# Designing an antibody Fv against ribonuclease P protein component

The target is ribonuclease P protein component: MIPDAHRLRHGDDFRRVFRAGVRVRSDHLMAHSLRDVDDSHAARVGFIVSKAVGNAVTRNRVKRRLREIVRPRLGEFGTGSLFVVRALPNAAAADYSQLATEVDDLIGKARKKQNRGRRTRPQT

The starting Fv, numbered sequentially along its heavy (H:) and light (L:) chains, with target residues left unprefixed, is: VH: EVQLVQSGAEVKKPGASVKVSCKASGYTFDDASIHWVRQAPGQGLEWIGYIADFLDIITYRRKFQGRVTMTADTSTSTVYMELSSLRSEDTAVYYCAREDILSEKNDLEYYWGQGTLVTVSS VL: DVQVTQSPSSLSASVGDRVTITCRSSQSLSYSNNLGFLSWYLHKPGKAPQLLIYEVSKRASGVPDRFSGSGSGTDFTLTISSLQPEDFATYYCQQSYIYPYTFGQGTKVEIK

Backbone model:
Amino acid sequence: MIPDAHRLRHGDDFRRVFRAGVRVRSDHLMAHSLRDVDDSHAARVGFIVSKAVGNAVTRNRVKRRLREIVRPRLGEFGTGSLFVVRALPNAAAADYSQLATEVDDLIGKARKKQNRGRRTRPQT
Amino acid sequence: EVQLVQSGAEVKKPGASVKVSCKASGYTFDDASIHWVRQAPGQGLEWIGYIADFLDIITYRRKFQGRVTMTADTSTSTVYMELSSLRSEDTAVYYCAREDILSEKNDLEYYWGQGTLVTVSS
Amino acid sequence: DVQVTQSPSSLSASVGDRVTITCRSSQSLSYSNNLGFLSWYLHKPGKAPQLLIYEVSKRASGVPDRFSGSGSGTDFTLTISSLQPEDFATYYCQQSYIYPYTFGQGTKVEIK
Repeated sequence: MIPDAHRLRHGDDFRRVFRAGVRVRSDHLMAHSLRDVDDSHAARVGFIVSKAVGNAVTRNRVKRRLREIVRPRLGEFGTGSLFVVRALPNAAAADYSQLATEVDDLIGKARKKQNRGRRTRPQT
Repeated sequence: EVQLVQSGAEVKKPGASVKVSCKASGYTFDDASIHWVRQAPGQGLEWIGYIADFLDIITYRRKFQGRVTMTADTSTSTVYMELSSLRSEDTAVYYCAREDILSEKNDLEYYWGQGTLVTVSS
Repeated sequence: DVQVTQSPSSLSASVGDRVTITCRSSQSLSYSNNLGFLSWYLHKPGKAPQLLIYEVSKRASGVPDRFSGSGSGTDFTLTISSLQPEDFATYYCQQSYIYPYTFGQGTKVEIK
């Protein structure tokens, strides 16, 4: 389970991530990533599995897999990060290892897209 | 092309409840927020709250907390707003509005219902 | 709650005039250098509000280019470069930075 301190909960945070964040894509997933203005909090993550993915059982299974994949990776986000993983309609067809590889790819792509081409001092 | 169709006008007595429906035609409600906004006669626009079923989030403006309930029926692409303990100052046109913040075009798209007049009179 | 206040409350203008309406918020609506959470609506009696401008300066689909938005931080402006007969209406600014969404009190643009 994702710890409470790492859960994205507020609708205005989701909206800001969607509107102001960078968008990155893999074969079965999309991610939205934003550095919050208040960068003192733990990284917060959210998950979207639309009805296009399948029935409630299928959606719950995909969402649970994505949570299990992201949980050990929470240290890869900096403080103040807002990150949303969205399952594309075909996500139920991918196995755990495919989705895990794609999550790693999305984290890397989002970081690259947010950077201005030079290292900064520690991201707190 | 997206159209939101609201239920018809209602006349209510003080203390009653009203339930207004908002149905999307031509498209699904997946991945959208539905907002409710009202305008009382001679007044400006007032936001009531929103429901984002795909995020499992509902938020009400504090002044309506305890009197408003928003629900979604995704099988019929319909959301509902119920306002209880009605007073004369609740007389207004009530609008639903769909906000598509996840559009593939990266544009913000907003669609409004035609409005529902709710009249509260003794 | 974030408050937004419009100026003026009303104005009279002729077709072809340049019209400017200002909106001030009680806190910054800017999230990044390029993005603010301020919208402009047009509203006519008996019709639903119509989105004109979102994210400070982006025109909504189908909105004529005579409508433009500008500003940053707490101060924002809607400009109508050449007023047309269909533009006589009430205009609202609205912040979408933090819930609850809040609207300005409105600016009524009337024919002279």

All structures and binding effects here are computed, not measured.

## CDR-H2 and the light-chain loops

Would H:F54W+L:Y97L+L:Y99S make a stronger or a weaker binding candidate than the starting Fv?

Stronger, by prediction. The larger ring of H:W54 keeps I48 and also reaches F18, plausibly burying more hydrophobic surface. L:L97 preserves the packing and backbone hydrogen bond with R16. L:S99 exchanges packing against G11 and D12 for a backbone hydrogen bond to D12, which L:Y101 now bonds too. All three mutations carry forward into the reference, the best design so far.

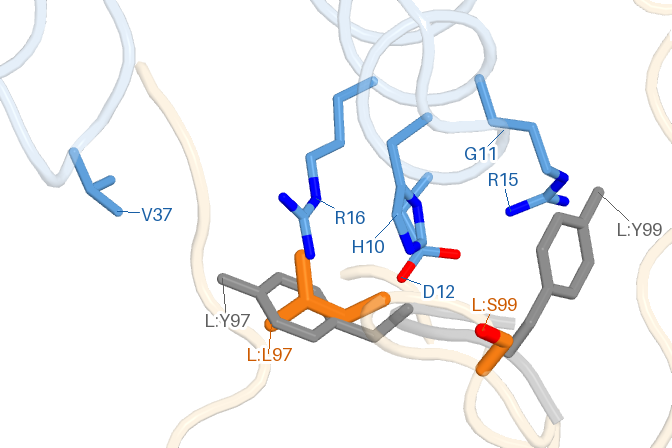
L:Y97L+L:Y99S near G11, D12 and R16, with old side chains gray, new ones orange and target residues blue. Throughout, dashed lines are the polar contacts of just the one model drawn; the discussion ignores those that don't recur across predictions.

Will the target be bound less tightly after L:Y31F+L:S99T+L:Y101L?

Yes, less tightly in the model. Without their tyrosine hydroxyls, L:F31 loses the hydrogen bond to D36 and L:L101 the one to D12. L:T99 adds its own bond to D12, apparently too little compensation.

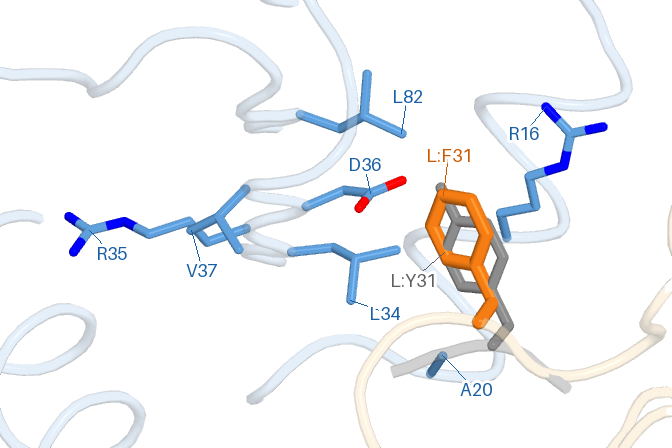
L:Y31F beside R16, L34, D36 and V37.

## Around target R15, F18 and R19

Does H:D30N+H:I101F+L:F37Q weaken or strengthen the association?

It greatly weakens the predicted association. H:N30 lets go of K51, and L:Q37 only grazes R19, where the ring lay against both R16 and R19. H:F101 retains isoleucine's partners and adds a backbone bond to R23, but neighbouring H:L102 loses F18, perhaps through crowding.

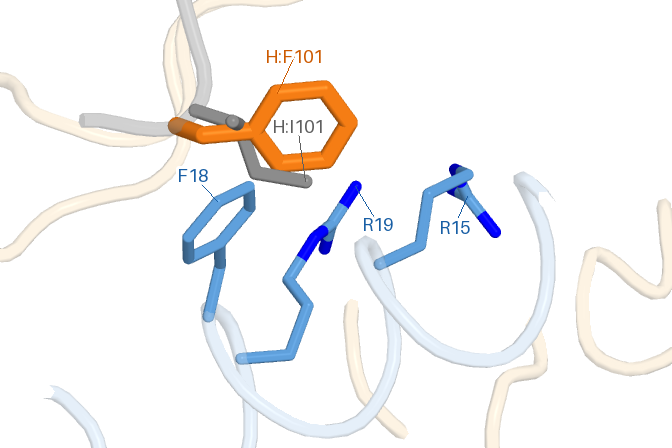
H:I101F beside R15, F18 and R19.

Is L:Y31S+L:F37S+L:E55L expected to enhance or reduce affinity?

It is expected to reduce it sharply. The serines seem too small to replace the rings that covered R16, R19, L34, D36 and V37. L:L55 touches A20 but gives up glutamate's salt bridge to R19.

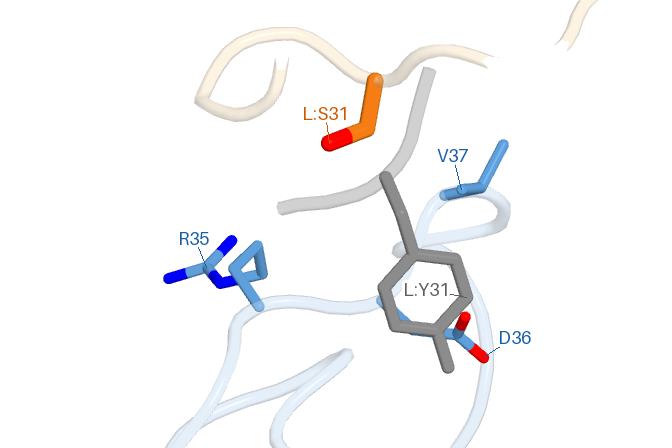
L:Y31S near R35, D36 and V37, with the old binder overlaid on the new pose.

## The G11–R16 stretch

What does H:I57S+H:E99W+L:I98D do to binding?

It severely impairs modelled binding. H:S57 loses the snug fit against G11 and F14, and H:W99 forfeits the R15 salt bridge without finding another steady partner. L:D98 pairs with R16 but puts a negative charge near D12.

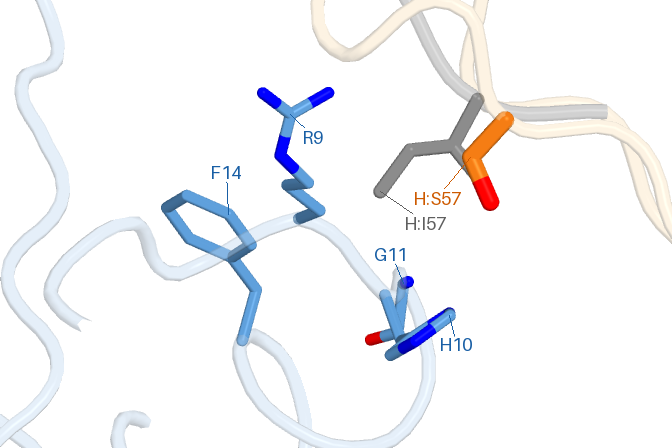
H:I57S beside G11 and F14.

Is the Fv a worse binder than the reference after H:I57L+L:F37L+L:L97S?

Yes, it is predicted to bind worse. H:L57 keeps F14 but loses G11. Neither L:L37 nor L:S97 lies against R16 as its predecessor did, although the backbone bond from L:S97 survives. Thinner cover over this arginine may contribute.

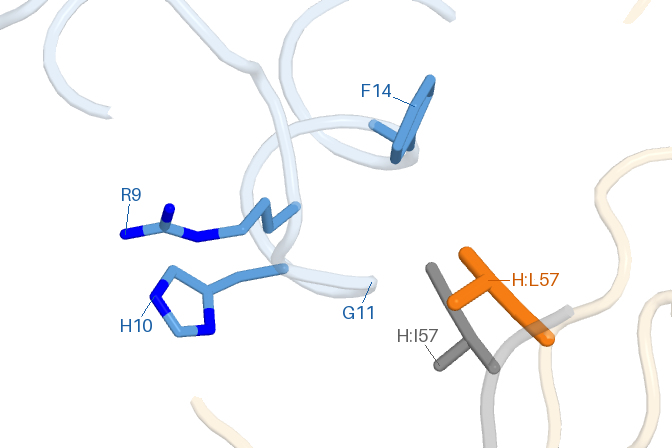
H:I57L beside G11 and F14.

Would H:N106E+L:S96L+L:I98N make a stronger or a weaker candidate?

Neither; it is computed to be about equivalent, and the reference stays. L:L96 keeps the backbone bond to R15 and adds packing, while L:N98 turns a glancing contact with R16 into a hydrogen bond. H:E106 remains peripheral. The added contacts bring no evident benefit.

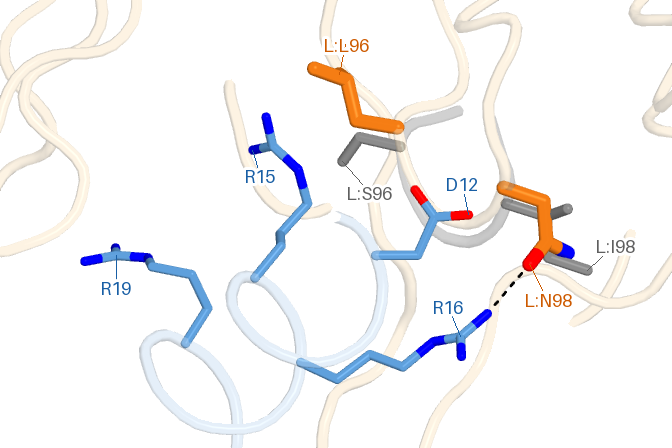
L:S96L+L:I98N near D12, R15 and R16.

## The F18 patch and its charged rim

Will the target be held less tightly after H:L55V+H:S103D+L:I98W?

Yes, far less tightly, by prediction. The shorter H:V55 reaches I48 but no longer F14, and H:D103 loses the backbone bond to R23. L:W98 settles against R16, while H:I101 slips off R15 and H:L102 off F18, suggesting a loosened hydrophobic centre.

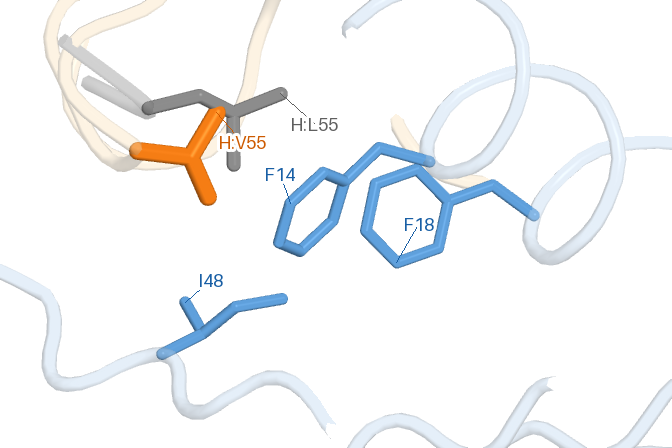
H:L55V among F14, F18 and I48.

Does H:D30Y+H:L102F+L:S96D weaken or strengthen the association?

It weakens it in the model. H:Y30 extends from K51 to A52, and L:D96 trades a backbone bond to R15 for salt bridges with R15 and R19. However, H:F102 loses F18 and H:I101 loses R15, which may outweigh those gains.

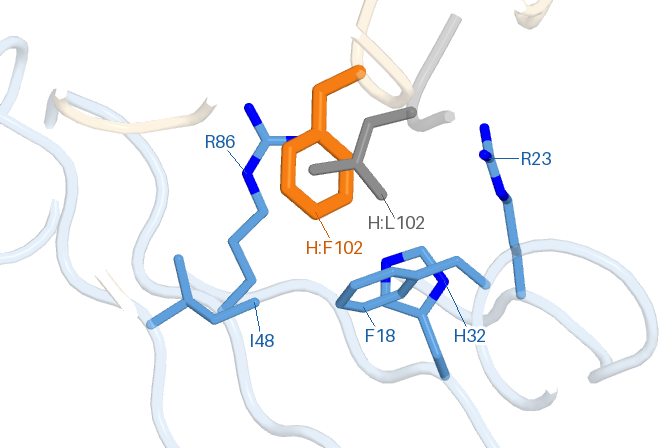
H:L102F near F18, H32 and R86.

Is H:L102I+L:S96T+L:Y101R expected to enhance or reduce affinity?

It is expected to do neither, and is not kept. H:I102 preserves the packing against F18 and R86, and L:T96 adds a hydrogen bond to R15. L:R101 replaces a hydrogen bond to D12 with a salt bridge but sits near R15, so attraction and repulsion may cancel.

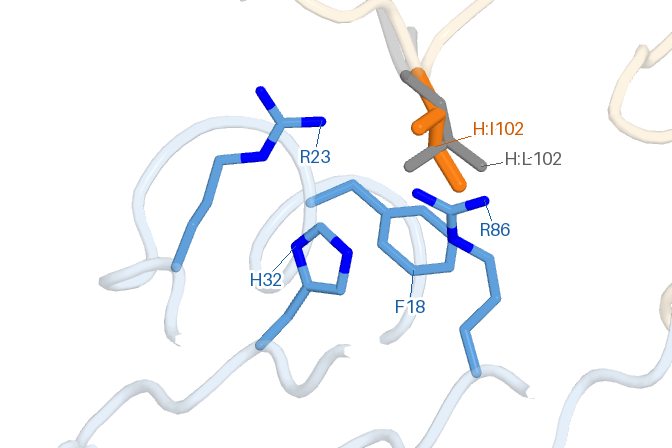
H:L102I near F18, R23 and R86.

What does H:L102D+H:N106D+L:F37E do to binding?

It greatly impairs predicted binding, even though H:D102 pairs with R86, H:D106 with R23 and L:E37 with R19. Gone are the leucine against F18 and the ring against R16 and R19. Carboxylates are costly to remove from water, so the salt bridges probably cannot repay the lost packing.

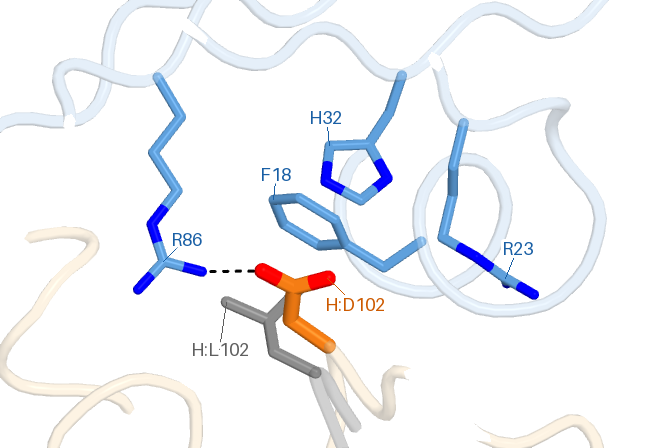
H:L102D near F18, H32 and R86.

Is the Fv a worse binder than the reference after H:I101G+L:Y54E+L:L97E?

Yes, it is modelled as far worse. Glycine has no side chain to fill isoleucine's place against R15, F18 and R19. L:E97 loses both packing and backbone bonding with R16. Framework residue L:E54 gains a salt bridge to R19, which does not rescue the design.

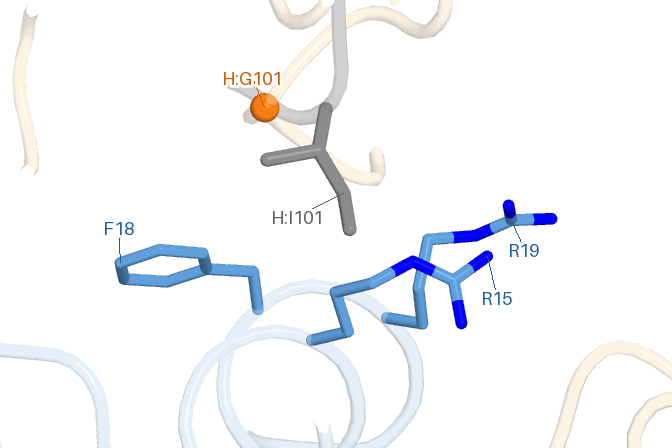
H:I101G beside R15, F18 and R19.

Would H:L55W+L:E55W+L:I98D make a stronger or a weaker candidate?

Weaker, the prediction says. H:W55 adds R15 and F18 to leucine's contacts, but L:W55 replaces the R19 salt bridge with packing alone. L:D98 again pairs with R16 close to the like-charged D12, and H:D30 and H:T74 both release K51. Any of these losses could matter.

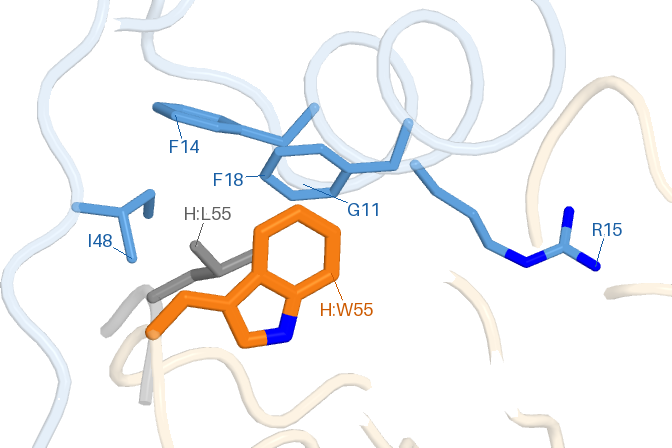
H:L55W among F14, R15, F18 and I48.

## CDR-H3 and its neighbours

Will the target be bound less tightly after H:S103T+H:N106G+L:L35V?

No, it is predicted to be bound more tightly, and this design becomes the reference. H:T103 keeps the backbone bond to R23, and L:V35 still rests on A20. Where asparagine only brushed R23, H:G106 makes a backbone bond to R19. Elsewhere H:L102 leaves R86, H:D31 pairs with it, H:L55 reaches F18 and H:L108 meets R19. Glycine's flexibility may help the loop settle, but no design isolates its effect.

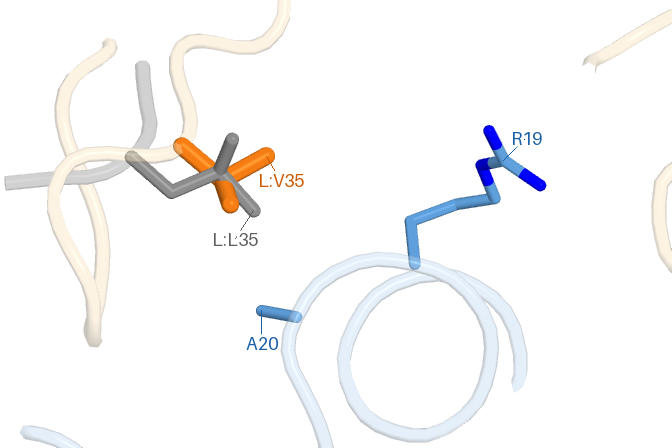
L:L35V beside R19 and A20.

Does H:D31Q+H:L55I+H:I101K weaken or strengthen the association?

It weakens the computed association. Neutral H:Q31 loses the R86 salt bridge, and H:I55 loses F18. H:K101 brings positive charge into an arginine-rich area and no longer lies against R15. Its backbone bond to R19 disappears, as do those from H:G106 and H:D107.

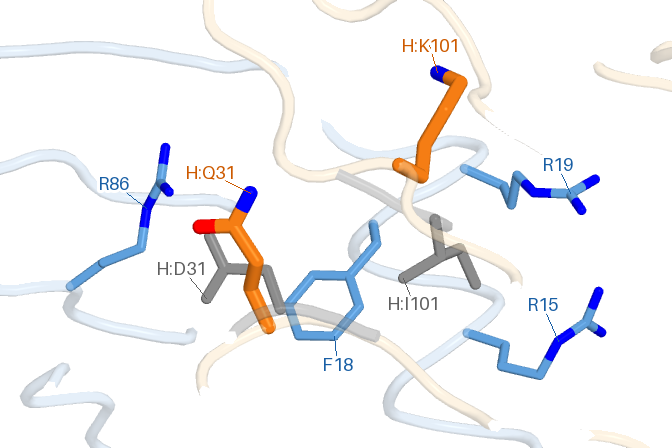
H:I101K+H:D31Q near R15, F18, R19 and R86.

Is H:I101L+H:L102V+L:I98T expected to enhance or reduce affinity?

It is expected to do neither, so the reference stands. H:L101 reproduces isoleucine's contacts, H:V102 keeps F18 while adding target H32, and L:T98 gains a hydrogen bond to R16. Similar aliphatic side chains appear interchangeable at these two CDR-H3 positions.

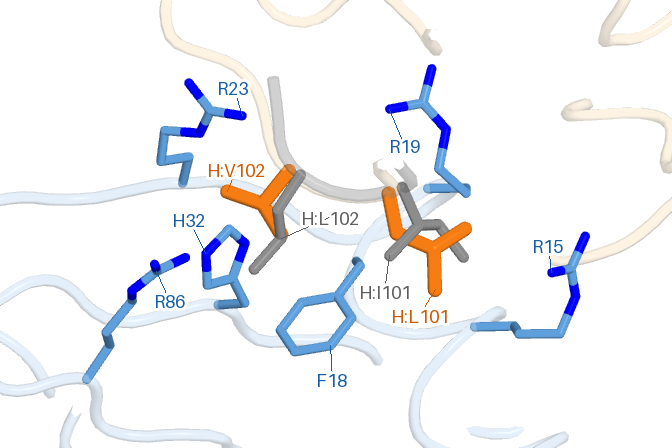
H:I101L+H:L102V near R15, F18, R19 and H32.

## The whole interface

Which design is best overall?

The one carrying H:F54W+H:S103T+H:N106G+L:L35V+L:Y97L+L:Y99S, which is predicted to bind far better than the start.

Its sequence is: VH: EVQLVQSGAEVKKPGASVKVSCKASGYTFDDASIHWVRQAPGQGLEWIGYIADWLDIITYRRKFQGRVTMTADTSTSTVYMELSSLRSEDTAVYYCAREDILTEKGDLEYYWGQGTLVTVSS VL: DVQVTQSPSSLSASVGDRVTITCRSSQSLSYSNNVGFLSWYLHKPGKAPQLLIYEVSKRASGVPDRFSGSGSGTDFTLTISSLQPEDFATYYCQQSLISPYTFGQGTKVEIK

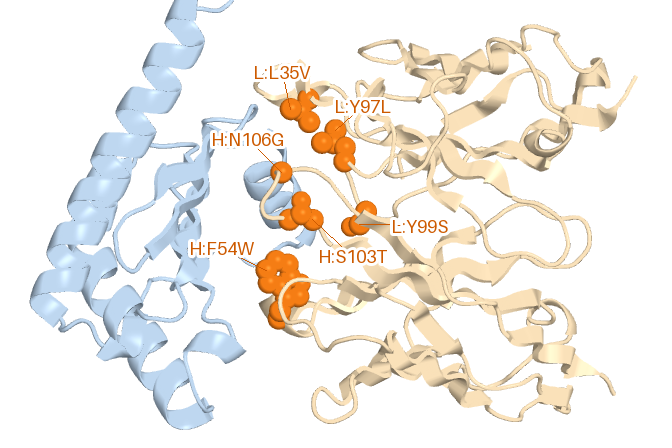
The final complex, with the target pale blue, the binder pale orange and side chains that differ from the start as orange spheres.

What does this target want from a binder?

Because mutations come in groups, preferences at single positions are inferences. The predictions favor hydrophobic cover over F14, F18 and I48: tryptophan at H:54, leucine at H:55, isoleucine at H:57 and medium-sized aliphatic residues at H:101 and H:102. They also favor aromatic rings along R16 and R19, supplied by L:F37 and by L:Y31, whose hydroxyl bonds to D36.

Around this core, the favored design pairs H:E99 with R15, L:E55 with R19 and H:D31 with R86. Small residues at H:103, H:106 and L:99 make backbone hydrogen bonds, while L:96 and L:98 tolerate some uncharged substitutions.

The predictions disfavor designs that remove the CDR-L1 rings, shorten H:L55 or H:I57, or put charged or aromatic residues at H:101 or H:102. Although this surface is rich in arginine, they also disfavor giving up packing to add acids.